Stepwise edits to an antibody Fv modeled against the molybdopterin synthase sulfur carrier subunit

The target was the bacterial molybdopterin synthase sulfur carrier subunit: MKIKLLGFGIVREIFGNQSIEIDVDEGLTVSGLRGVLETKYPKMMSLKSYMIALDEEYADENQEISNLHEIAVIPPVSGG

The starting Fv, numbered sequentially along each chain, was: VH: QVQLQESGPGLVKPSETLSLTCTVSGFSLTSFDLHWVRQAPGKGLEWLGVIYYTGTIYYNTPFTSRLTISVDTSKNQFSLKLSSVTAADTAVYYCARVGPTFSVHWGQGTLVTVSS VL: EIVLTQSPDFQSVTPKEKVTITCRASQSVGYNLHWYQQKPDQSPKLLIKHASYLESGIPSRFSGSGSGTDFTLTINSLEAEDAATYYCQQSFTTPYTFGQGTKLEIK

Structure prediction before any mutation:
Amino acid sequence: MKIKLLGFGIVREIFGNQSIEIDVDEGLTVSGLRGVLETKYPKMMSLKSYMIALDEEYADENQEISNLHEIAVIPPVSGG
Amino acid sequence: QVQLQESGPGLVKPSETLSLTCTVSGFSLTSFDLHWVRQAPGKGLEWLGVIYYTGTIYYNTPFTSRLTISVDTSKNQFSLKLSSVTAADTAVYYCARVGPTFSVHWGQGTLVTVSS
Amino acid sequence: EIVLTQSPDFQSVTPKEKVTITCRASQSVGYNLHWYQQKPDQSPKLLIKHASYLESGIPSRFSGSGSGTDFTLTINSLEAEDAATYYCQQSFTTPYTFGQGTKLEIK
Repeated sequence: MKIKLLGFGIVREIFGNQSIEIDVDEGLTVSGLRGVLETKYPKMMSLKSYMIALDEEYADENQEISNLHEIAVIPPVSGG
Repeated sequence: QVQLQESGPGLVKPSETLSLTCTVSGFSLTSFDLHWVRQAPGKGLEWLGVIYYTGTIYYNTPFTSRLTISVDTSKNQFSLKLSSVTAADTAVYYCARVGPTFSVHWGQGTLVTVSS
Repeated sequence: EIVLTQSPDFQSVTPKEKVTITCRASQSVGYNLHWYQQKPDQSPKLLIKHASYLESGIPSRFSGSGSGTDFTLTINSLEAEDAATYYCQQSFTTPYTFGQGTKLEIK
């Protein structure tokens, strides 16, 4: 399935665009998506604990992703 | 529909505790960051504190000894308690929900007056 | 704590003109700078998030730019209903802070 990822902050620069499209297997979880992103964009590994949101809600690591989700990749904040 | 509504007494006596409740509907309290903000009459906005979706709480520096924020997920509520109030605590108090991409939904606000 | 300083504090403007409001942060906030509109007796309304992303339902005459310490809110063709107080807010680190506000009035 094709999914669209919206990058925020430094993630925009790592993606080279505000958003990217990638092909992933059906049933991919949020934790699985992190693995895909870190393979495709090695600089993601330097962010320590970036967050993934689905449909403007914080997502659980075991939550499944669909091609209907709005997927956001958000860098960590320093003080919060 | 996402809704937030503040409730509590409109008048509080000096030295007492101001207690407010934000009742929510249309979303899960554990999926968002929950904030309290106030605005004294004729003044700017003042951030009071947050409870993040992880449960971590931060208070603005002047309030760390007086302010408590808490969540009751079974009632769809989160609350503010501000102890030892003075006239300087007279303000409109807002609750707000903030999402991971910084989508923000505000309550209508409730005026709390601190007066003898 | 990160101090946000807005300019100007007050501006009287003519409809259809371009309006620019600035926000300067005392240290870098990256892209974590947001703009609100507030009318009398109303809750604040988010206009722009993450420096430049227009919030859903906000007219396209509003735009934001900047990163780091210097940010700008622009209203390209002022409408009468845009008379309000505007605040910038940072979410880079706690305590979150607001600018002092910019009041726009219509001539």

All structures were modeled rather than measured, so every effect on binding described here is a prediction.

Step 1 made the heavy-chain edit T101H in CDR-H3, and predicted affinity fell. Thr101 had rested against target Phe8, whereas the histidine variant could not be placed with confidence. The larger ring may have been a poor fit for this site, and the starting design remained the template.

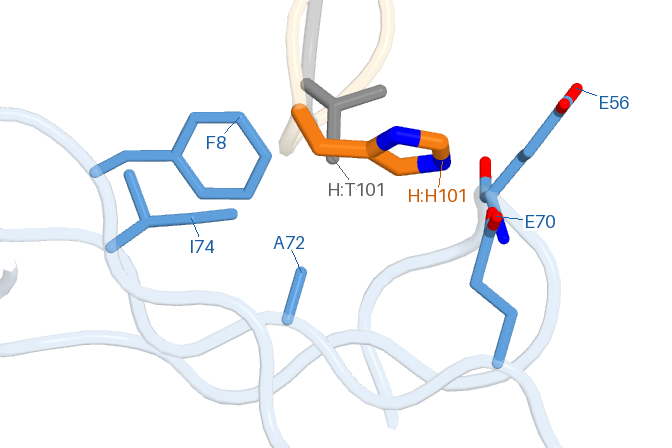
Heavy-chain T101H is shown with the old side chain in gray, the new one in orange and target Phe8, Glu56, Glu70, Ala72 and Ile74 in blue. Only one of the repeated predictions is pictured each time, with dashes for its possible hydrogen bonds; the text goes by what most predictions agree on, which may be fewer bonds.

In step 2, heavy-chain P100L, also in CDR-H3, brought a predicted loss. Pro100 had nestled against target Ala53, Glu56, Glu57 and Tyr58, and no reliable arrangement emerged for leucine. Proline is compact and restricts the backbone, and either property may have mattered here. Pro100 was kept.

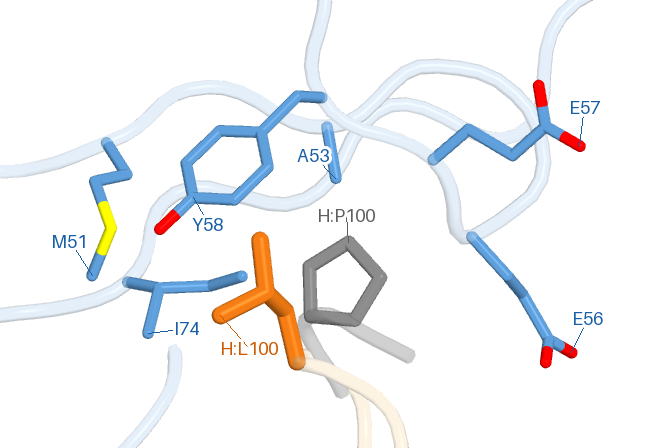
Heavy-chain P100L is shown with target Ala53, Glu56, Glu57 and Tyr58.

Step 3, heavy-chain D33P in CDR-H1, was predicted to be neutral. The hydrogen bond from Asp33 to target Tyr58 disappeared, as did packing by other binder residues against target Glu57, Tyr58 and Gly9. Meanwhile, light-chain Lys49 gained a salt bridge to target Glu56, and light-chain Ser52 gained hydrogen bonds to target Arg12 and Gln18. These changes may have offset one another, and the edit was not retained.

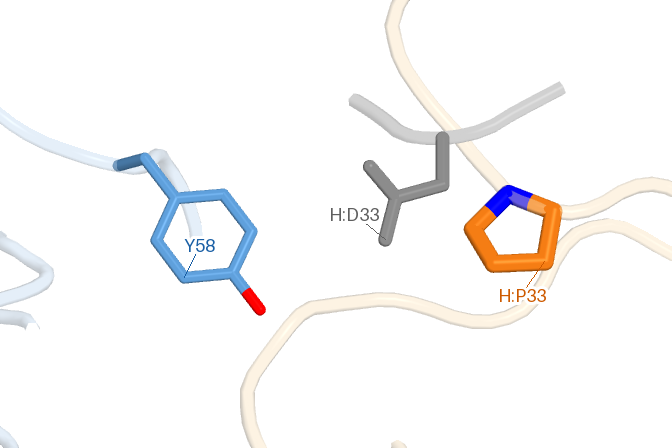
Heavy-chain D33P is shown beside target Tyr58.

Step 4 introduced light-chain T93L in CDR-L3 and left predicted affinity about the same. Threonine had only grazed Ser78 and Gly79 in the target's C-terminal tail. Leucine made fuller contact with Ser78, but heavy-chain Tyr58 stopped packing against target Gly80, apparently an even trade. The template was unchanged.

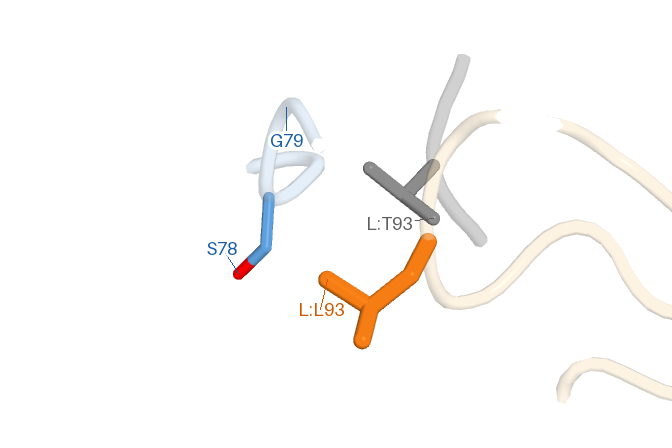
Light-chain T93L is shown with target Ser78 and Gly79.

Heavy-chain T101Y, in step 5, came out behind in the prediction and was dropped. Threonine's contact with target Phe8 gave way to an uncertain placement for tyrosine. Together with the histidine result, this suggested that the position suited a small side chain better than a ring, despite its aromatic neighbor on the target.

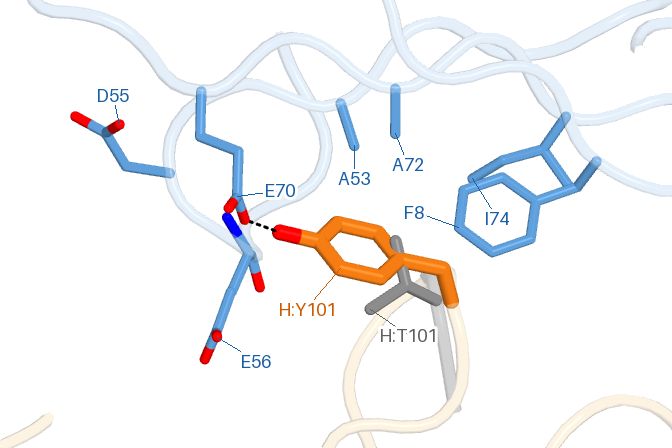
Heavy-chain T101Y is shown among target residues including Phe8, Glu56, Glu70 and Ala72.

Step 6 tested heavy-chain V98Q in CDR-H3, with essentially no change in predicted affinity. Neither valine nor glutamine touched the target consistently, so the new amide seemingly had no partner there. A hydrogen bond appeared between light-chain Ser52 and target Gln18 without evident benefit, and Val98 stayed.

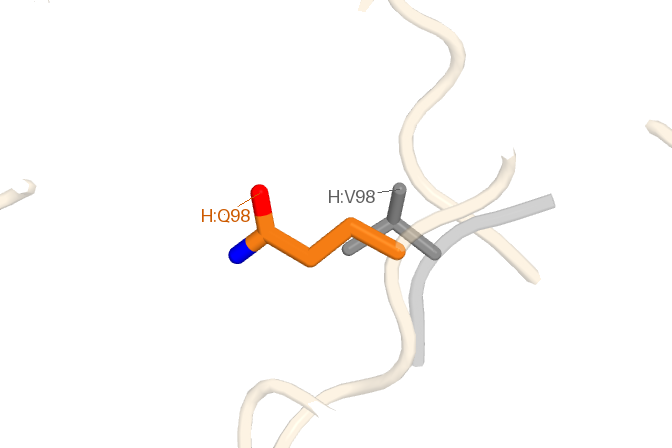
Heavy-chain V98Q is shown with no target residue near enough to be drawn.

With heavy-chain Y52R in CDR-H2, at step 7, predicted affinity rose. Tyr52 had made no lasting contact with the target, and arginine only brushed target Tyr58 and Gly80, so the contacts did not readily explain the gain. A long, positively charged side chain may have suited the approach to the target's C-terminus. This variant became the template.

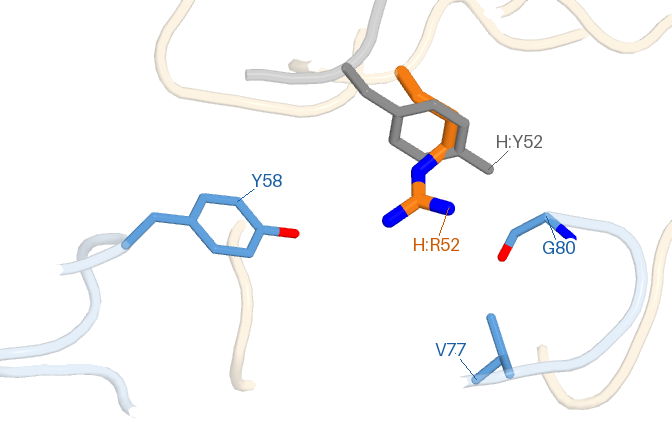
Heavy-chain Y52R is shown with target Tyr58, Val77 and Gly80.

Step 8 combined heavy-chain G99S, P100Y and S103N in CDR-H3 and produced a large predicted loss. In the template, Gly99 had lightly touched target Tyr58, Ser103 had lightly touched target Glu56, and Pro100 had lain against target Ala53 and Glu56 through Tyr58. None of the replacements could be positioned reliably. Losing the proline was a plausible cause, given step 2, but the edits were not separated. The combination was discarded.

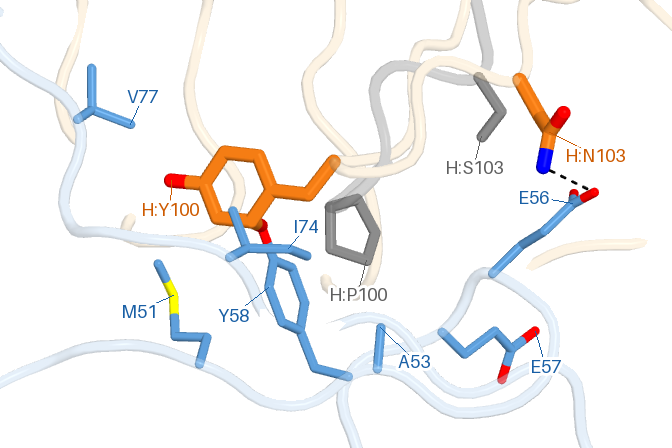
Heavy-chain P100Y and S103N are shown with target Ala53, Glu56, Glu57 and Tyr58.

Step 9 joined heavy-chain D33W and P100Y with light-chain T94Q in CDR-L3, and predicted affinity fell sharply. Besides removing the closely packed Pro100, the edits replaced Asp33, by then only skimming target Tyr58, and Thr94, at the edge of target Ser78 and Gly79. The model gave no dependable placement for the new residues. P100Y was shared with step 8, although the other edits could also have contributed. None was adopted.

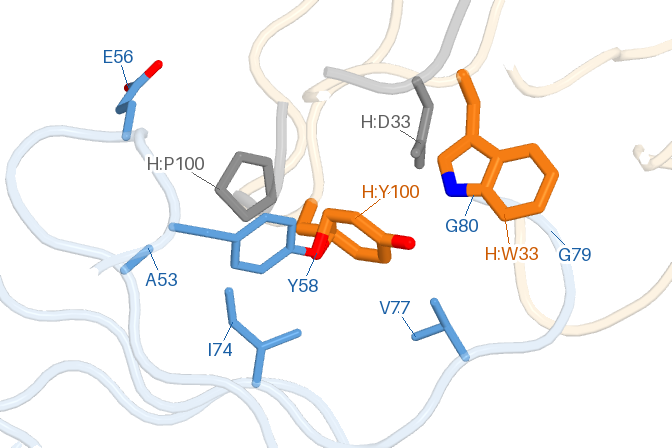
Heavy-chain P100Y and D33W are shown with target Ala53, Glu56, Tyr58, Gly79 and Gly80.

In step 10, heavy-chain P100F came out far behind in the prediction. Proline's fit against target Ala53 and Glu56 through Tyr58 was again replaced by an unresolved arrangement. An aromatic residue here was therefore enough for a large predicted loss, perhaps through crowding or a change in loop shape. The template kept its proline.

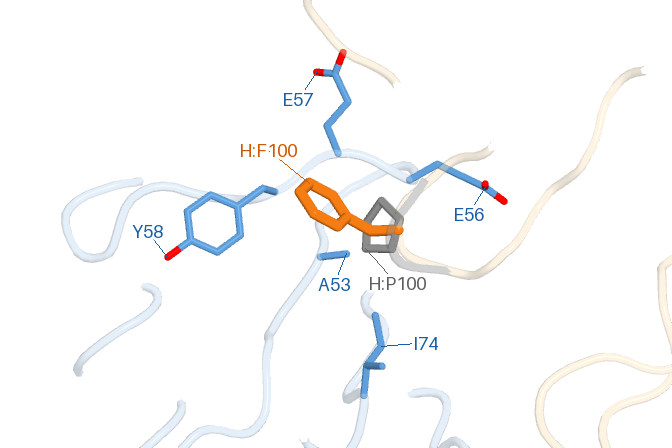
Heavy-chain P100F is shown with target Ala53, Glu56, Glu57, Tyr58 and Ile74.

Step 11, heavy-chain T101M, was predicted to be deleterious. Methionine preserved the contact with target Phe8 and also reached Glu56, Glu70 and Ala72, while light-chain Thr93 settled against target Ser78. However, light-chain Tyr53 lost its hydrogen bond to the backbone of target Gly7. That loss, or a longer nonpolar side chain lying among glutamates, may have outweighed the extra packing. Thr101 was retained.

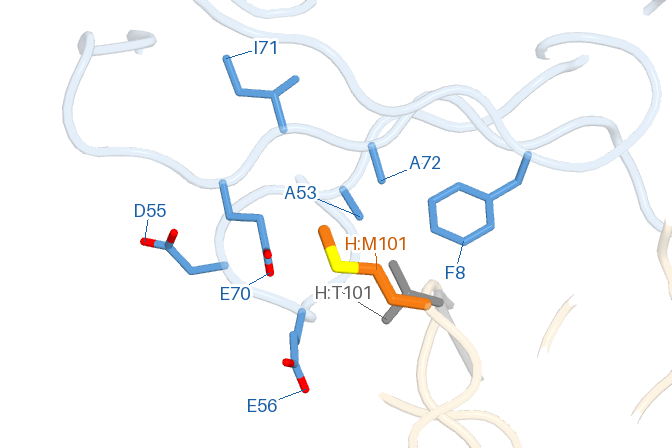
Heavy-chain T101M is shown with target Phe8, Glu56, Glu70 and Ala72.

Heavy-chain Y53W in CDR-H2, at step 12, came out level in the prediction. Tryptophan lay against target Tyr58 as tyrosine had and extended to Met51, while heavy-chain Ser103 gained a hydrogen bond to target Glu56. The larger aromatic surface apparently added little, and the edit was not carried forward.

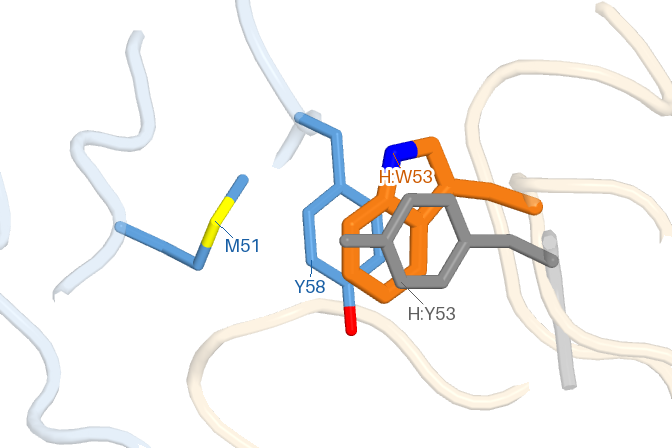
Heavy-chain Y53W is shown with target Met51 and Tyr58.

Step 13 made heavy-chain Y53R and yielded a predicted gain. Arginine maintained the packing against target Tyr58. Elsewhere, heavy-chain Thr101 and Ser103 formed hydrogen bonds to target Glu56, and Thr101 also packed against it. The Ser103 bond had appeared in the neutral step 12 too, so the Thr101 contacts, or added positive charge facing a surface bearing Glu56 and Glu57, were likelier explanations. Arg53 joined Arg52 in the template.

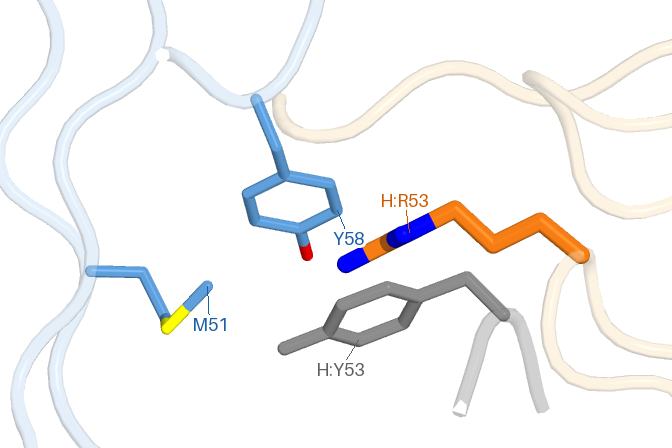
Heavy-chain Y53R is shown with target Met51 and Tyr58.

In step 14, heavy-chain F32Y in CDR-H1 was predicted to be beneficial. Phenylalanine had leaned on target Glu57, whereas tyrosine hydrogen-bonded to the backbone of target Glu56. The backbones of heavy-chain Thr101 and Ser103 also bonded to Glu56, and Ser103 packed against it, although the earlier Ser103 bond and the salt bridge from light-chain Lys49 were lost. The added hydroxyl probably suited this polar loop better than a bare ring. The edit entered the template.

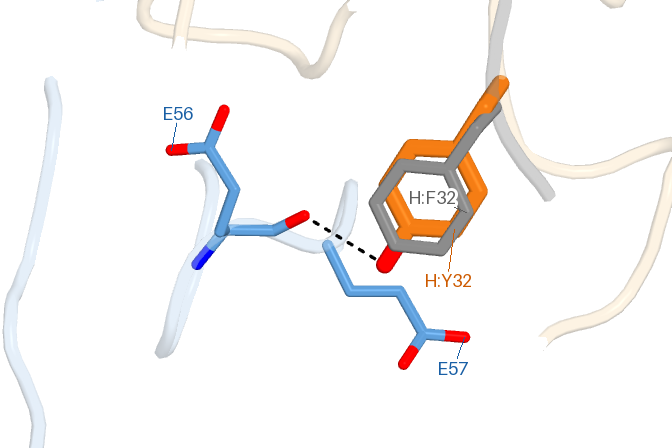
Heavy-chain F32Y is shown with target Glu56 and Glu57.

Step 15 introduced light-chain Y53Q in CDR-L2, and predicted affinity fell steeply. Tyrosine had packed against target Phe8 and Gln18 and hydrogen-bonded to the backbone at Gly7 and Gln18. Glutamine made only glancing contact with Phe8 and Gln18, and the hydrogen bonds to target Glu56 gained in step 14 also vanished. A new bond from light-chain Thr93 to the backbone of target Ser78 did not compensate. The tyrosine may have helped to seat the whole Fv, and it was kept.

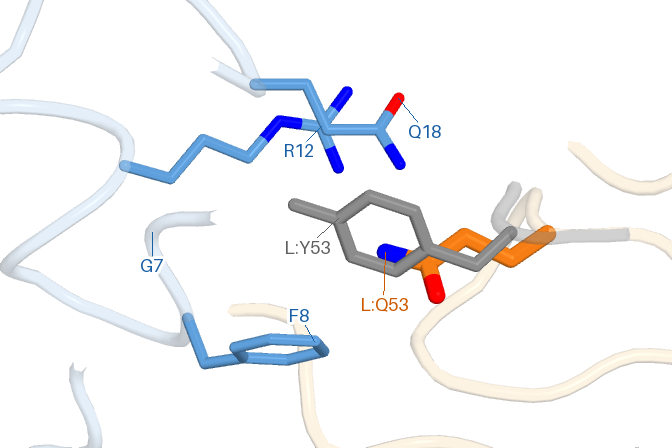
Light-chain Y53Q is shown with target Gly7, Phe8, Arg12 and Gln18.

Step 16 combined heavy-chain V98T and S103N with light-chain G30E in CDR-L1 and came out ahead in the prediction. Thr98 and Glu30 made faint new contacts with target Tyr58 and Pro76, respectively. Asn103 still packed against target Glu56 but bonded to its backbone, where serine had bonded through its own. Heavy-chain Tyr32 shifted its hydrogen bond to target Glu57, light-chain Lys49 regained its salt bridge, and light-chain Phe92 met target Val77, while heavy-chain Thr101 lost its backbone bond and packing with Glu56. No single edit could be credited, and all three were carried forward.

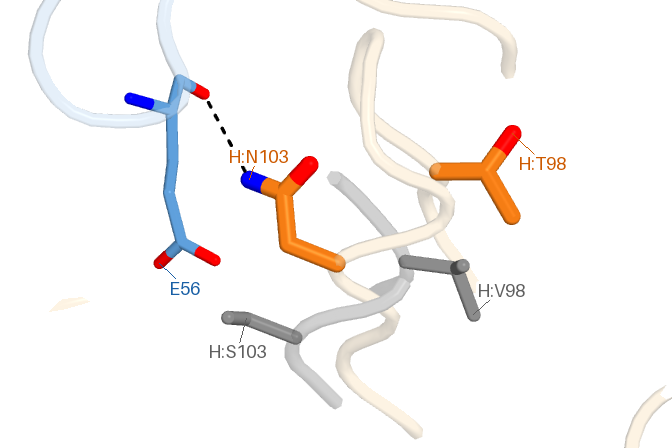
Heavy-chain S103N and V98T are shown with target Glu56.

The best design overall carried heavy-chain F32Y, Y52R, Y53R, V98T and S103N with light-chain G30E, and came out far ahead of the start in the prediction: VH: QVQLQESGPGLVKPSETLSLTCTVSGFSLTSYDLHWVRQAPGKGLEWLGVIRRTGTIYYNTPFTSRLTISVDTSKNQFSLKLSSVTAADTAVYYCARTGPTFNVHWGQGTLVTVSS VL: EIVLTQSPDFQSVTPKEKVTITCRASQSVEYNLHWYQQKPDQSPKLLIKHASYLESGIPSRFSGSGSGTDFTLTINSLEAEDAATYYCQQSFTTPYTFGQGTKLEIK

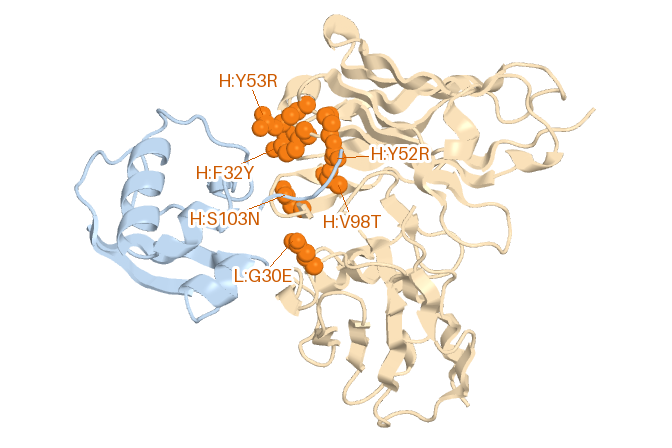
The final complex is shown with the target in pale blue, the binder in pale orange and the side chains that differ from the start as orange spheres.

Taken together, the predictions favored a binder that met target Glu56, Glu57 and Tyr58 with a compact CDR-H3 surrounded by hydrogen-bond donors and positive charge. In the confidently modeled final interface, heavy-chain Pro100 supplied close packing, and the small, polar Thr101 linked target Phe8 and Glu56. Heavy-chain Tyr32 and Asn103 and light-chain framework residue Lys49 provided further polar partners for the acidic loop. Arginine was preferred to tyrosine at heavy-chain positions 52 and 53, where it bonded to the backbone of target Gly80 and lay against target Tyr58, respectively.

Around target Phe8, the predictions favored keeping light-chain Tyr53, with a ring for packing and a hydroxyl for the target backbone, alongside light-chain His50. The target's tail was held by light-chain Phe92, Thr93 and Thr94 and heavy-chain Tyr58, through packing and bonds to its backbone. Light-chain Glu55 remained near the like-charged target Glu56, a possible liability that was not tested. The changes to avoid were larger side chains at heavy-chain positions 100 and 101 and the exchange of light-chain Tyr53 for glutamine, while extra nonpolar bulk at heavy-chain position 53 or light-chain position 93 brought no predicted gain.